The surface this antibody Fv covered had two parts: the target's N-terminal tail with the helical stretch that follows it, and a short loop between helices further along the chain. The target was a GntR family transcriptional regulator from Alcaligenaceae, possibly just one domain of it.

Target sequence: MRSIVGDLLLLRLGDASDGPMNQRLYRAIREAILDGTLPGDTRLPATRDLAAELSIARNTVVHVYAQLQAEGYTRSRQGNGTFVTASVPDAHLATGRSRRHQANGPSGPVLSD

Starting Fv: VH: EVQLEQSGAELMKPGASVKISCKATGYSSRDNAIEWIKQRPGHSLEWIGEIIPEDGTTYYNEKVKGKVTFTADASSNTAYMQLSSLTSEDSAVYYCARRGSALEYWGQGTTLTVSS VL: DIELTQSPATLSVTPGDSVSLSCRASQSIRFSLHWYQQKSHESPRLLIKYADRLVSGIPSRFSGSGSGTDFTLSINSVETEDFGVYFCQQGRSRPLTFGGGTKLDIK

Predicted starting complex, target first:
Amino acid sequence: MRSIVGDLLLLRLGDASDGPMNQRLYRAIREAILDGTLPGDTRLPATRDLAAELSIARNTVVHVYAQLQAEGYTRSRQGNGTFVTASVPDAHLATGRSRRHQANGPSGPVLSD
Amino acid sequence: EVQLEQSGAELMKPGASVKISCKATGYSSRDNAIEWIKQRPGHSLEWIGEIIPEDGTTYYNEKVKGKVTFTADASSNTAYMQLSSLTSEDSAVYYCARRGSALEYWGQGTTLTVSS
Amino acid sequence: DIELTQSPATLSVTPGDSVSLSCRASQSIRFSLHWYQQKSHESPRLLIKYADRLVSGIPSRFSGSGSGTDFTLSINSVETEDFGVYFCQQGRSRPLTFGGGTKLDIK
């Protein structure tokens, strides 16, 4: 039985014309984290379980999880799996050198460099 | 474009074994499953199982336990389904399909006729 | 196993009519329901994935709706090339399962 996380990721996965599976899965998880669909402290399925849910190679999931962790979107808890980071900064708060917005409040956009 | 080309029709006697091939061409991801589906005349589609060519992982419908074996040759982008101990119940069209998120791409089908 | 029940079994219409085909799951499959068309002597063709997402290249007269256990495929103004058998398929749980099909016939 596919998990809720697996179902949500399938909706974002696109198809083969959108690129290699590892890139599509990485993008699906990253975007779900950034838009709040997978909130902080959400437990991701184990790599073997997600591979079975999506009918894809396990190593594809392993590589995607490693990339997400290296980039700070997820972290491992010893012996307890992989979790979305609890404090993803609000992307519209001024980050980067030109991302400062108004002195007022956090509503400014994230600038793409 | 992904294309799936299956081996030709087979006429077999009861008790024999047959091996049906499915070759993928075009954009082909070895880490996506190849699905196998059976359709008897006048019946619905029945999922037989799947193989993930990249790592050889297989899942079988319990109803085909002991009847079916999947293999794959990733270097030639070809998946295989072997059916053993054939009976008239095995007479059907067999499809392979490439699974993305649904069954997006289908082979042309291989007709198997088992008759004495 | 998750059973899919399609109704009606056969639907006879004239070109230009609009129709709805039903698929009911024996337990919730959320949105993991896909629709296929099969014409005589052809392979199935994916029309709609995830209940309501029209596949690229499929005419916009096809649409899907539903979630959970009840799903509908709608064809607005049926054309002659639309006659054939329509199958629903659930992708939530192994074994993957198909409905019994709805045959769309010329009246």

All structures and binding effects here were predicted by computation, and none was measured. Binder residues are marked VH or VL, and the rest belong to the target. Numbering runs sequentially along each chain rather than following an antibody scheme. Each variant was built on the baseline, meaning the best design up to that point, and compared with it.

The first variant combined VH Asp55 to Asn with VL Tyr50 to Arg. The aspartate had rested on Ala57 and hydrogen-bonded to the Arg58 backbone, while the tyrosine lay against Leu10 and Leu11. With these replacements, the complex was predicted to be much less stable. The asparagine only grazed the loop. The arginine gained a salt bridge to Asp7, but left Leu10 and sat near Arg2. The lost hydrogen bond, reduced hydrophobic cover and charge repulsion could all have contributed.

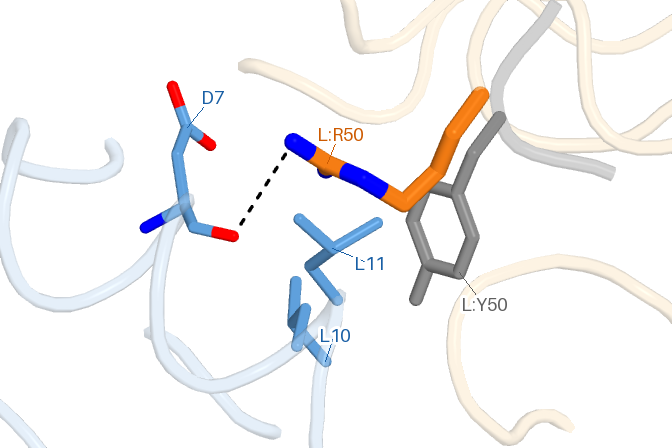
VL Tyr50 to Arg beside Asp7, Leu10 and Leu11, with the old side chain gray, the new one orange and target residues blue. In every panel, a dashed line is a polar contact in that particular model; the text follows the consensus of the predictions, so the two can differ.

Next came VL Arg53 to His with VL Arg94 to Gln. The former arginine had touched Leu11 and bonded to its backbone, and the latter had hydrogen-bonded to Ser55 and the Ala52 backbone. This variant was modelled as a far worse binder than the baseline. Histidine still touched Leu11 without the hydrogen bond, and glutamine made no lasting contact. Both were probably too short to reach the arginines' bonding partners.

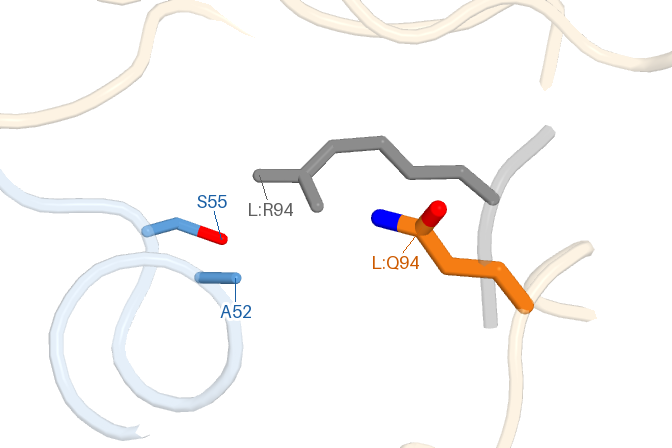
VL Arg94 to Gln, with target Ala52 and Ser55.

VH Ser29 to Gly was paired with VH Ile52 to Gly. The serine had only brushed Met21, whereas the isoleucine lay across Ser55, Ile56 and Ala57. The variant was predicted to bind much worse. Neither glycine held a contact, and although VH Pro53 now met Ile56, VH Asp31 lost its hydrogen bonds to Ala57 and Thr60. Removing the isoleucine's bulk likely left the target loop poorly supported, and two glycines may also have loosened the binder.

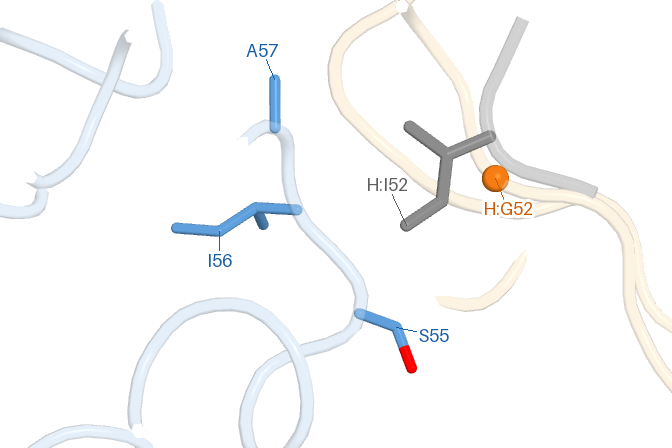
VH Ile52 to Gly, with target Ser55, Ile56 and Ala57.

Another variant carried VH Ser101 to Leu and VL Arg92 to Gln. The serine had skimmed Leu10 and Gly14, while the arginine touched Met1 and shared a backbone hydrogen bond with Arg2. Together they were a predicted improvement for binding, and both entered the baseline. Leucine settled against Leu10, and glutamine kept the backbone bond while adding another to the Arg2 backbone. Extra hydrophobic contact and less positive charge near Arg2 plausibly outweighed the loss of VH Asp31's bonds to Ala57 and Thr60.

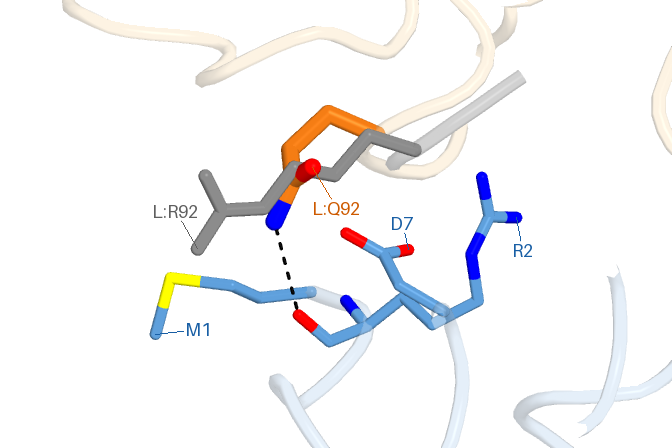
VL Arg92 to Gln, with target Met1, Arg2 and Asp7.

VL Asp52 to Ser came with VL Gly91 to Ser. The aspartate had no regular partner on the target, and the glycine's backbone bonded to Arg2. On the prediction, I'd call the pair neutral for binding, and the baseline stood. VL Ser52 remained out of contact, while VL Ser91 added a second hydrogen bond to Arg2. A new polar contact may only repay the cost of displacing water.

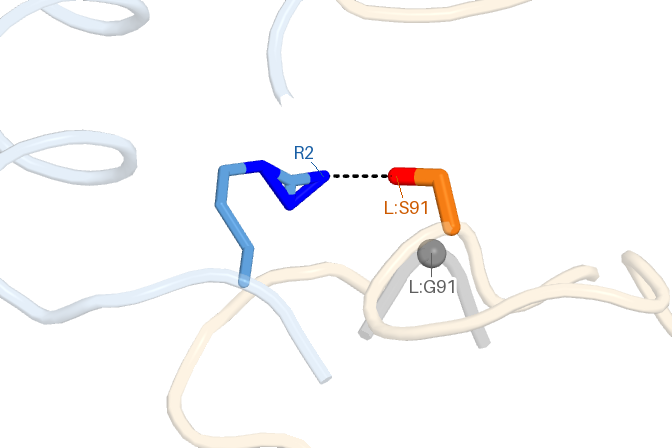
VL Gly91 to Ser, with target Arg2.

VL Gly91 to Ser appeared again with VH Gly100 to Asn. The VL glycine had its backbone bond to Arg2, and the VH glycine hardly reached Leu10. The computed complex was about as stable as before, so neither was kept. Serine preserved the backbone bond, asparagine bonded to Arg24, and VH Asp31 and VH Ala33 gained bonds around the target loop. The contacts did not explain why this brought no benefit.

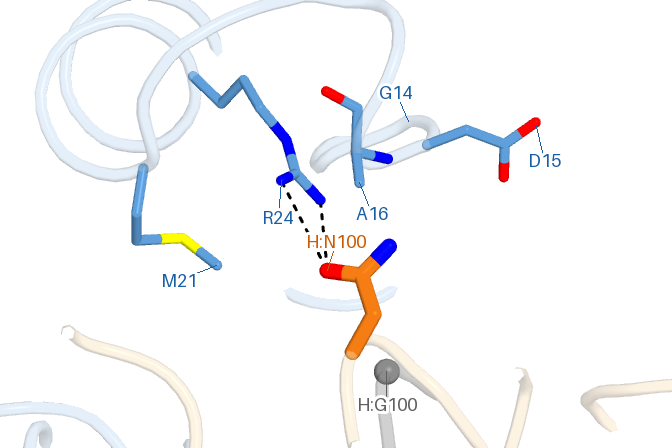
VH Gly100 to Asn, with target Gly14, Asp15, Ala16, Met21 and Arg24.

VH Glu54 to Tyr and VL Gln92 to Lys replaced a glutamate resting on Ala57 and a glutamine bonded to the Arg2 backbone. The result was a worse predicted binder than the baseline. Tyrosine still touched Ala57, while lysine met Met1 and kept only the backbone-to-backbone bond with Arg2. Losing glutamine's extra bond and restoring positive charge there was a plausible cause, though the tyrosine could not be excluded.

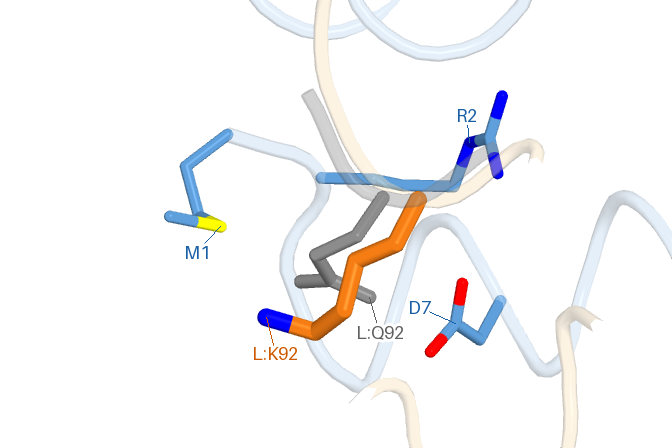
VL Gln92 to Lys, with target Met1, Arg2 and Asp7.

VL Ser32 to Glu and VL Gln92 to Asp changed two residues that both hydrogen-bonded to Arg2. In the model, this variant bound far worse. Glutamate formed a salt bridge with Arg2 but also sat close to Asp7, and aspartate scarcely touched the tail. Because the target presented opposite charges side by side, an acid attracted to one was probably repelled by the other.

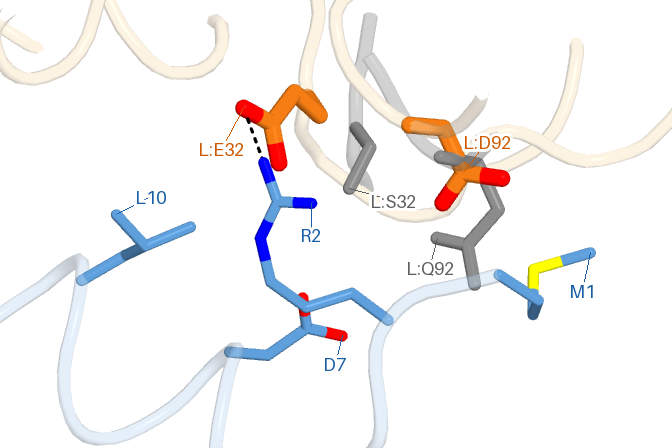
VL Gln92 to Asp and VL Ser32 to Glu, with target Met1, Arg2, Asp7 and Leu10.

VH Asp31 to Asn accompanied VH Gly100 to Tyr. The aspartate had rested against Met21 and bonded to its backbone, while the glycine only brushed Leu10. Together they were a neutral change for predicted binding and were not carried forward. Asparagine stayed on Met21 without the hydrogen bond, tyrosine merely grazed Leu10 and Asp18, and VH Leu101 picked up Leu11. The small gains and losses may have cancelled.

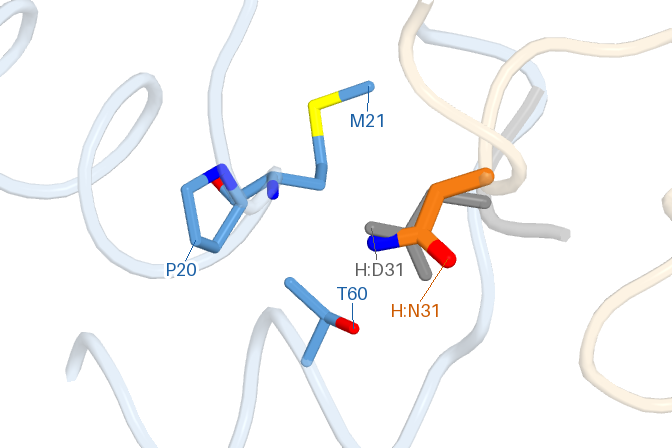
VH Asp31 to Asn, with target Pro20, Met21 and Thr60.

VL Ser32 to Phe was then tried with VL Ser93 to Met. The first serine had bonded to Arg2, and the second lay against Met1. I'd call this pair a loser for predicted binding, by a wide margin. Phenylalanine contacted Arg2, Asp7 and Leu10, methionine found no stable partner, and the binder shifted on the target. VL Arg30 lost its bond to the Arg2 backbone, and VL Tyr50 left Leu11. The ring may have needed more room than the site offered.

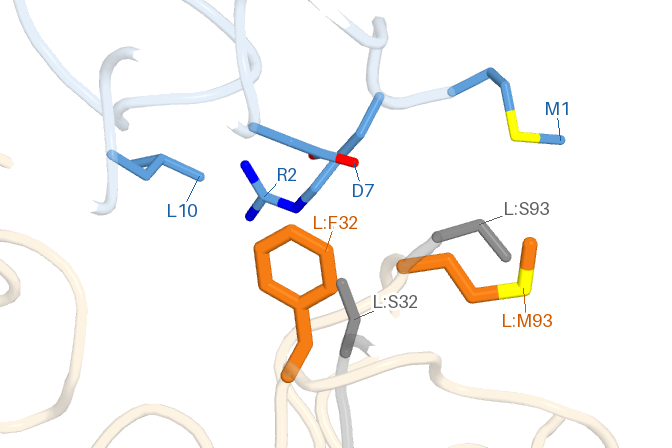
VL Ser32 to Phe and VL Ser93 to Met, with target Met1, Arg2, Asp7 and Leu10.

VL Arg30 to Ser was combined with VL Arg53 to Gln. The first arginine had formed a salt bridge with Asp7 and bonded to the backbones of Arg2 and Ser3, and the second lay along Leu11. With these replacements, the complex was expected to be far less stable. Serine hardly reached Asp7, and glutamine only skimmed Leu11. Although VH Asp31 and VH Ala33 gained bonds around the target loop, these apparently could not make up for the arginines' reach and charge.

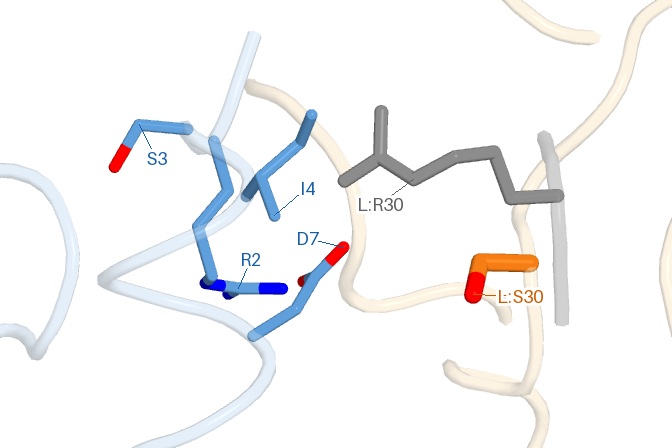
VL Arg30 to Ser, with target Arg2, Ser3, Ile4 and Asp7.

VH Asn32 to Leu came with VH Leu103 to Ile. The asparagine had lightly touched Met21 and Arg24, while VH Leu103 had no regular target contact. This variant was a better modelled binder than the baseline, and both replacements were kept. VH Leu32 settled onto Met21, and VH Ile103 stayed out of contact. VH Asp31 left Met21 and regained its bonds to Ala57 and Thr60, and VH Ala33 bonded to the Ser55 backbone, though VL Tyr50 left Leu11. A hydrophobic partner likely suited the methionine better, but an indirect effect of the isoleucine remained possible.

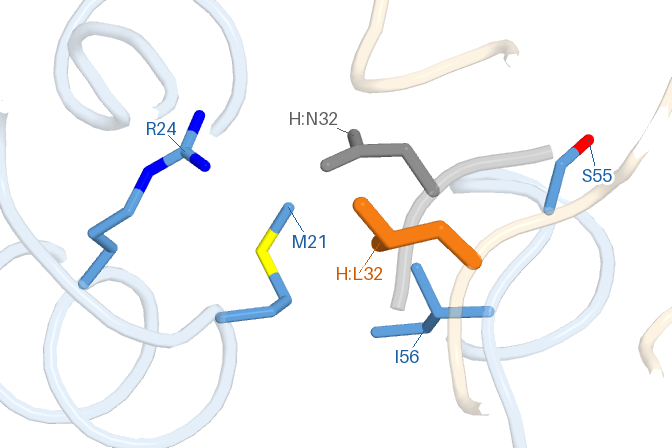
VH Asn32 to Leu, with target Met21, Arg24, Ser55 and Ile56.

VL Tyr50 to Leu was paired with VL Gly91 to Ser. The tyrosine now rested on Leu10, and the glycine's backbone bonded to Arg2. The variant was predicted to bind better and became the baseline. Leucine kept the Leu10 contact and serine kept the backbone bond, so the contacts did not explain the gain. Since the serine had appeared in two neutral variants, a better fit of leucine against the helix was a reasonable guess, but neither replacement was tested alone.

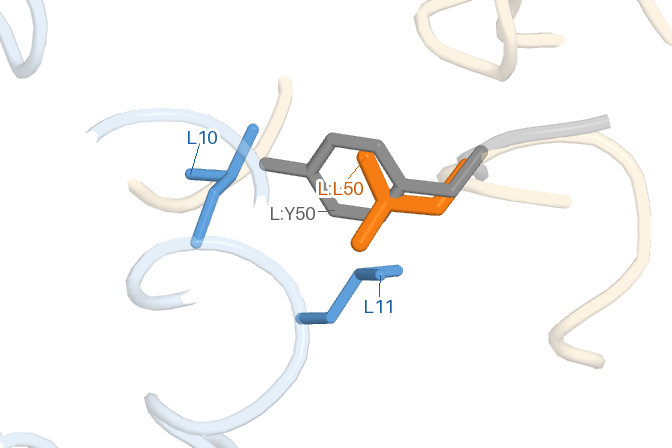
VL Tyr50 to Leu, with target Leu10 and Leu11.

Next were VH Leu101 to Tyr and VL Arg53 to Pro. In this baseline the leucine lay against Leu13, and the arginine touched Leu11 and bonded to its backbone. The pair was a setback for computed binding. Tyrosine met Leu10 instead of Leu13, proline held no contact, VL Leu50 came off Leu10, and VH Arg99 no longer lay against Ser55. Proline could not donate the arginine's hydrogen bond, and the tyrosine may have crowded its neighbours.

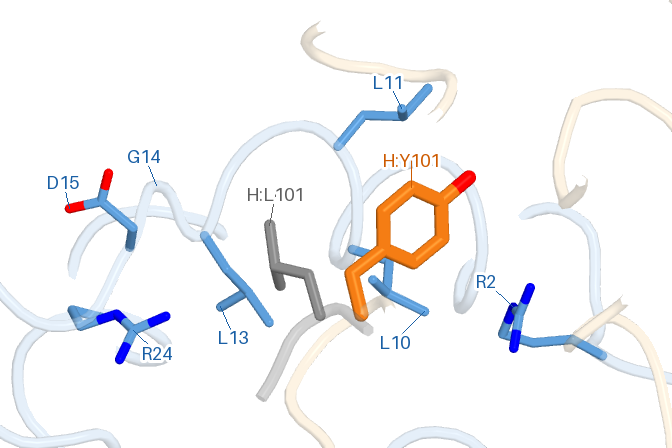
VH Leu101 to Tyr, with target Arg2, Leu10, Leu11, Leu13, Gly14, Asp15 and Arg24.

VH Asp55 to Phe was tried with VL Lys49 to Asn. The aspartate had touched Ala57 and bonded to the Arg58 backbone, while the lysine, a framework residue, formed a salt bridge with Asp15. On the prediction, I'd call this variant a heavy loser for binding. Phenylalanine rested on Asn59 instead, and asparagine had no lasting partner. The ring's new contact was probably poor compensation for a hydrogen bond and a salt bridge.

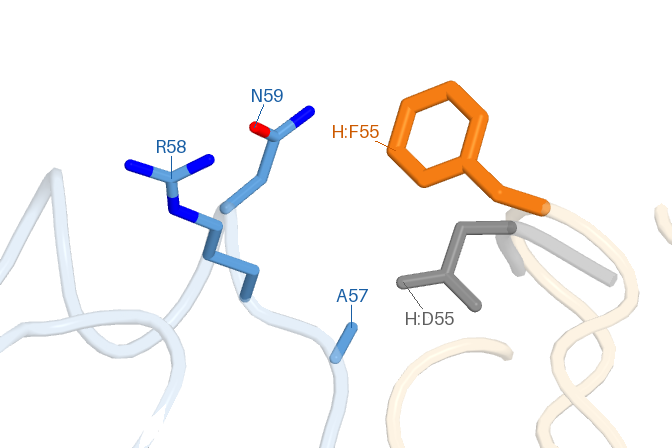
VH Asp55 to Phe, with target Ala57, Arg58 and Asn59.

VH Glu50 to Thr was combined with VH Leu101 to Tyr. The glutamate had hydrogen-bonded to Ser55, and the leucine touched Leu13. The modelled complex was much less stable. Threonine made no lasting contact, and tyrosine again went to Leu10. VH Ala33 lost its backbone bond to Ser55, VH Arg99 stopped resting on that serine, and VL Gln92 lost its backbone-to-backbone bond with Arg2. Threonine was likely too short to sustain the network around Ser55, and the tyrosine may have added its own cost.

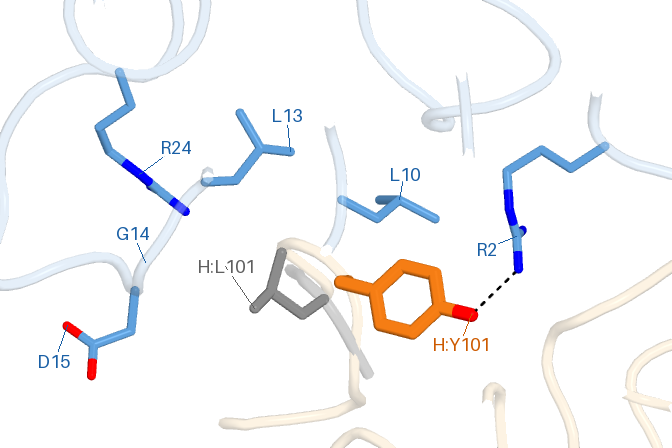
VH Leu101 to Tyr, with target Arg2, Leu10, Leu13, Gly14, Asp15 and Arg24.

VL Phe31 to Tyr came with VL Leu50 to Met. The phenylalanine had lain across Asp7 and Leu11, and the leucine against Leu10. This variant was predicted to bind worse. Tyrosine held no regular contact, methionine moved to Leu11, VH Leu101 left Leu13, and VH Arg99 no longer rested on Ser55. The added hydroxyl may have been awkward to bury, and the more flexible methionine may have fitted the helix less snugly.

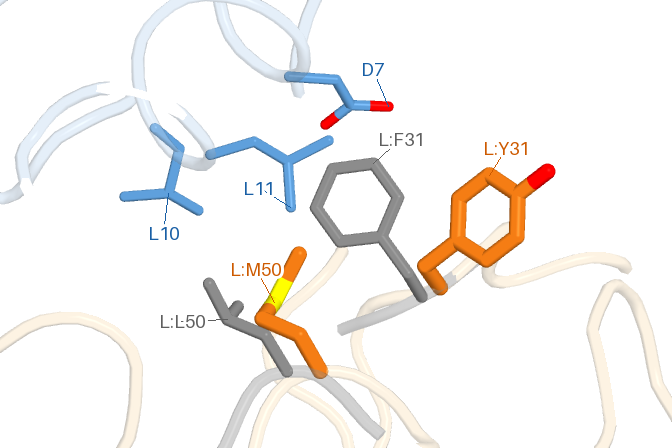
VL Phe31 to Tyr and VL Leu50 to Met, with target Asp7, Leu10 and Leu11.

The best design overall carried VH Asn32 to Leu, VH Ser101 to Leu, VH Leu103 to Ile, VL Tyr50 to Leu, VL Gly91 to Ser and VL Arg92 to Gln. It was predicted to bind far better than the starting Fv, and its interface was modelled with confidence.

Final Fv: VH: EVQLEQSGAELMKPGASVKISCKATGYSSRDLAIEWIKQRPGHSLEWIGEIIPEDGTTYYNEKVKGKVTFTADASSNTAYMQLSSLTSEDSAVYYCARRGLAIEYWGQGTTLTVSS VL: DIELTQSPATLSVTPGDSVSLSCRASQSIRFSLHWYQQKSHESPRLLIKLADRLVSGIPSRFSGSGSGTDFTLSINSVETEDFGVYFCQQSQSRPLTFGGGTKLDIK

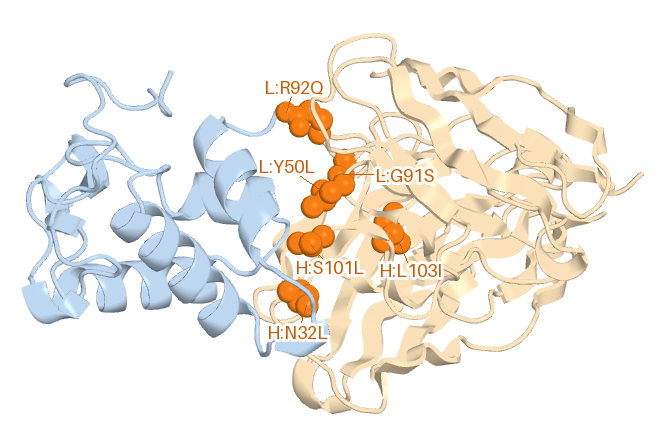
The whole final complex, with the target pale blue, the binder pale orange and the side chains that differ from the start as orange spheres.

Because every variant changed two residues, the preferences at single positions are inferences. Along the N-terminal helix and just beyond it, the predictions favored hydrophobic side chains: VL Leu50 on Leu10, VL Phe31 on Leu11, VH Leu101 on Leu13 and VH Leu32 on Met21. Around that patch they favored long basic residues, with VL Arg30 reaching Asp7, VL Lys49 reaching Asp15 and VL Arg53 reaching the Leu11 backbone. At Arg2 they favored uncharged hydrogen-bonding partners, namely VL Ser32, VL Gln92 and the backbone of VL Ser91.

On the target loop, the predictions favored keeping the bulk of VH Ile52, the long polar side chains of VH Glu50 and VL Arg94 at Ser55, and VH Asp55 at the Arg58 backbone, supported by backbone bonds from VH Asp31 and VH Ala33. They went against variants that removed those side chains' contacts, put either charge close to the Arg2 and Asp7 pair, or introduced an aromatic ring in place of VL Ser32 or VH Leu101.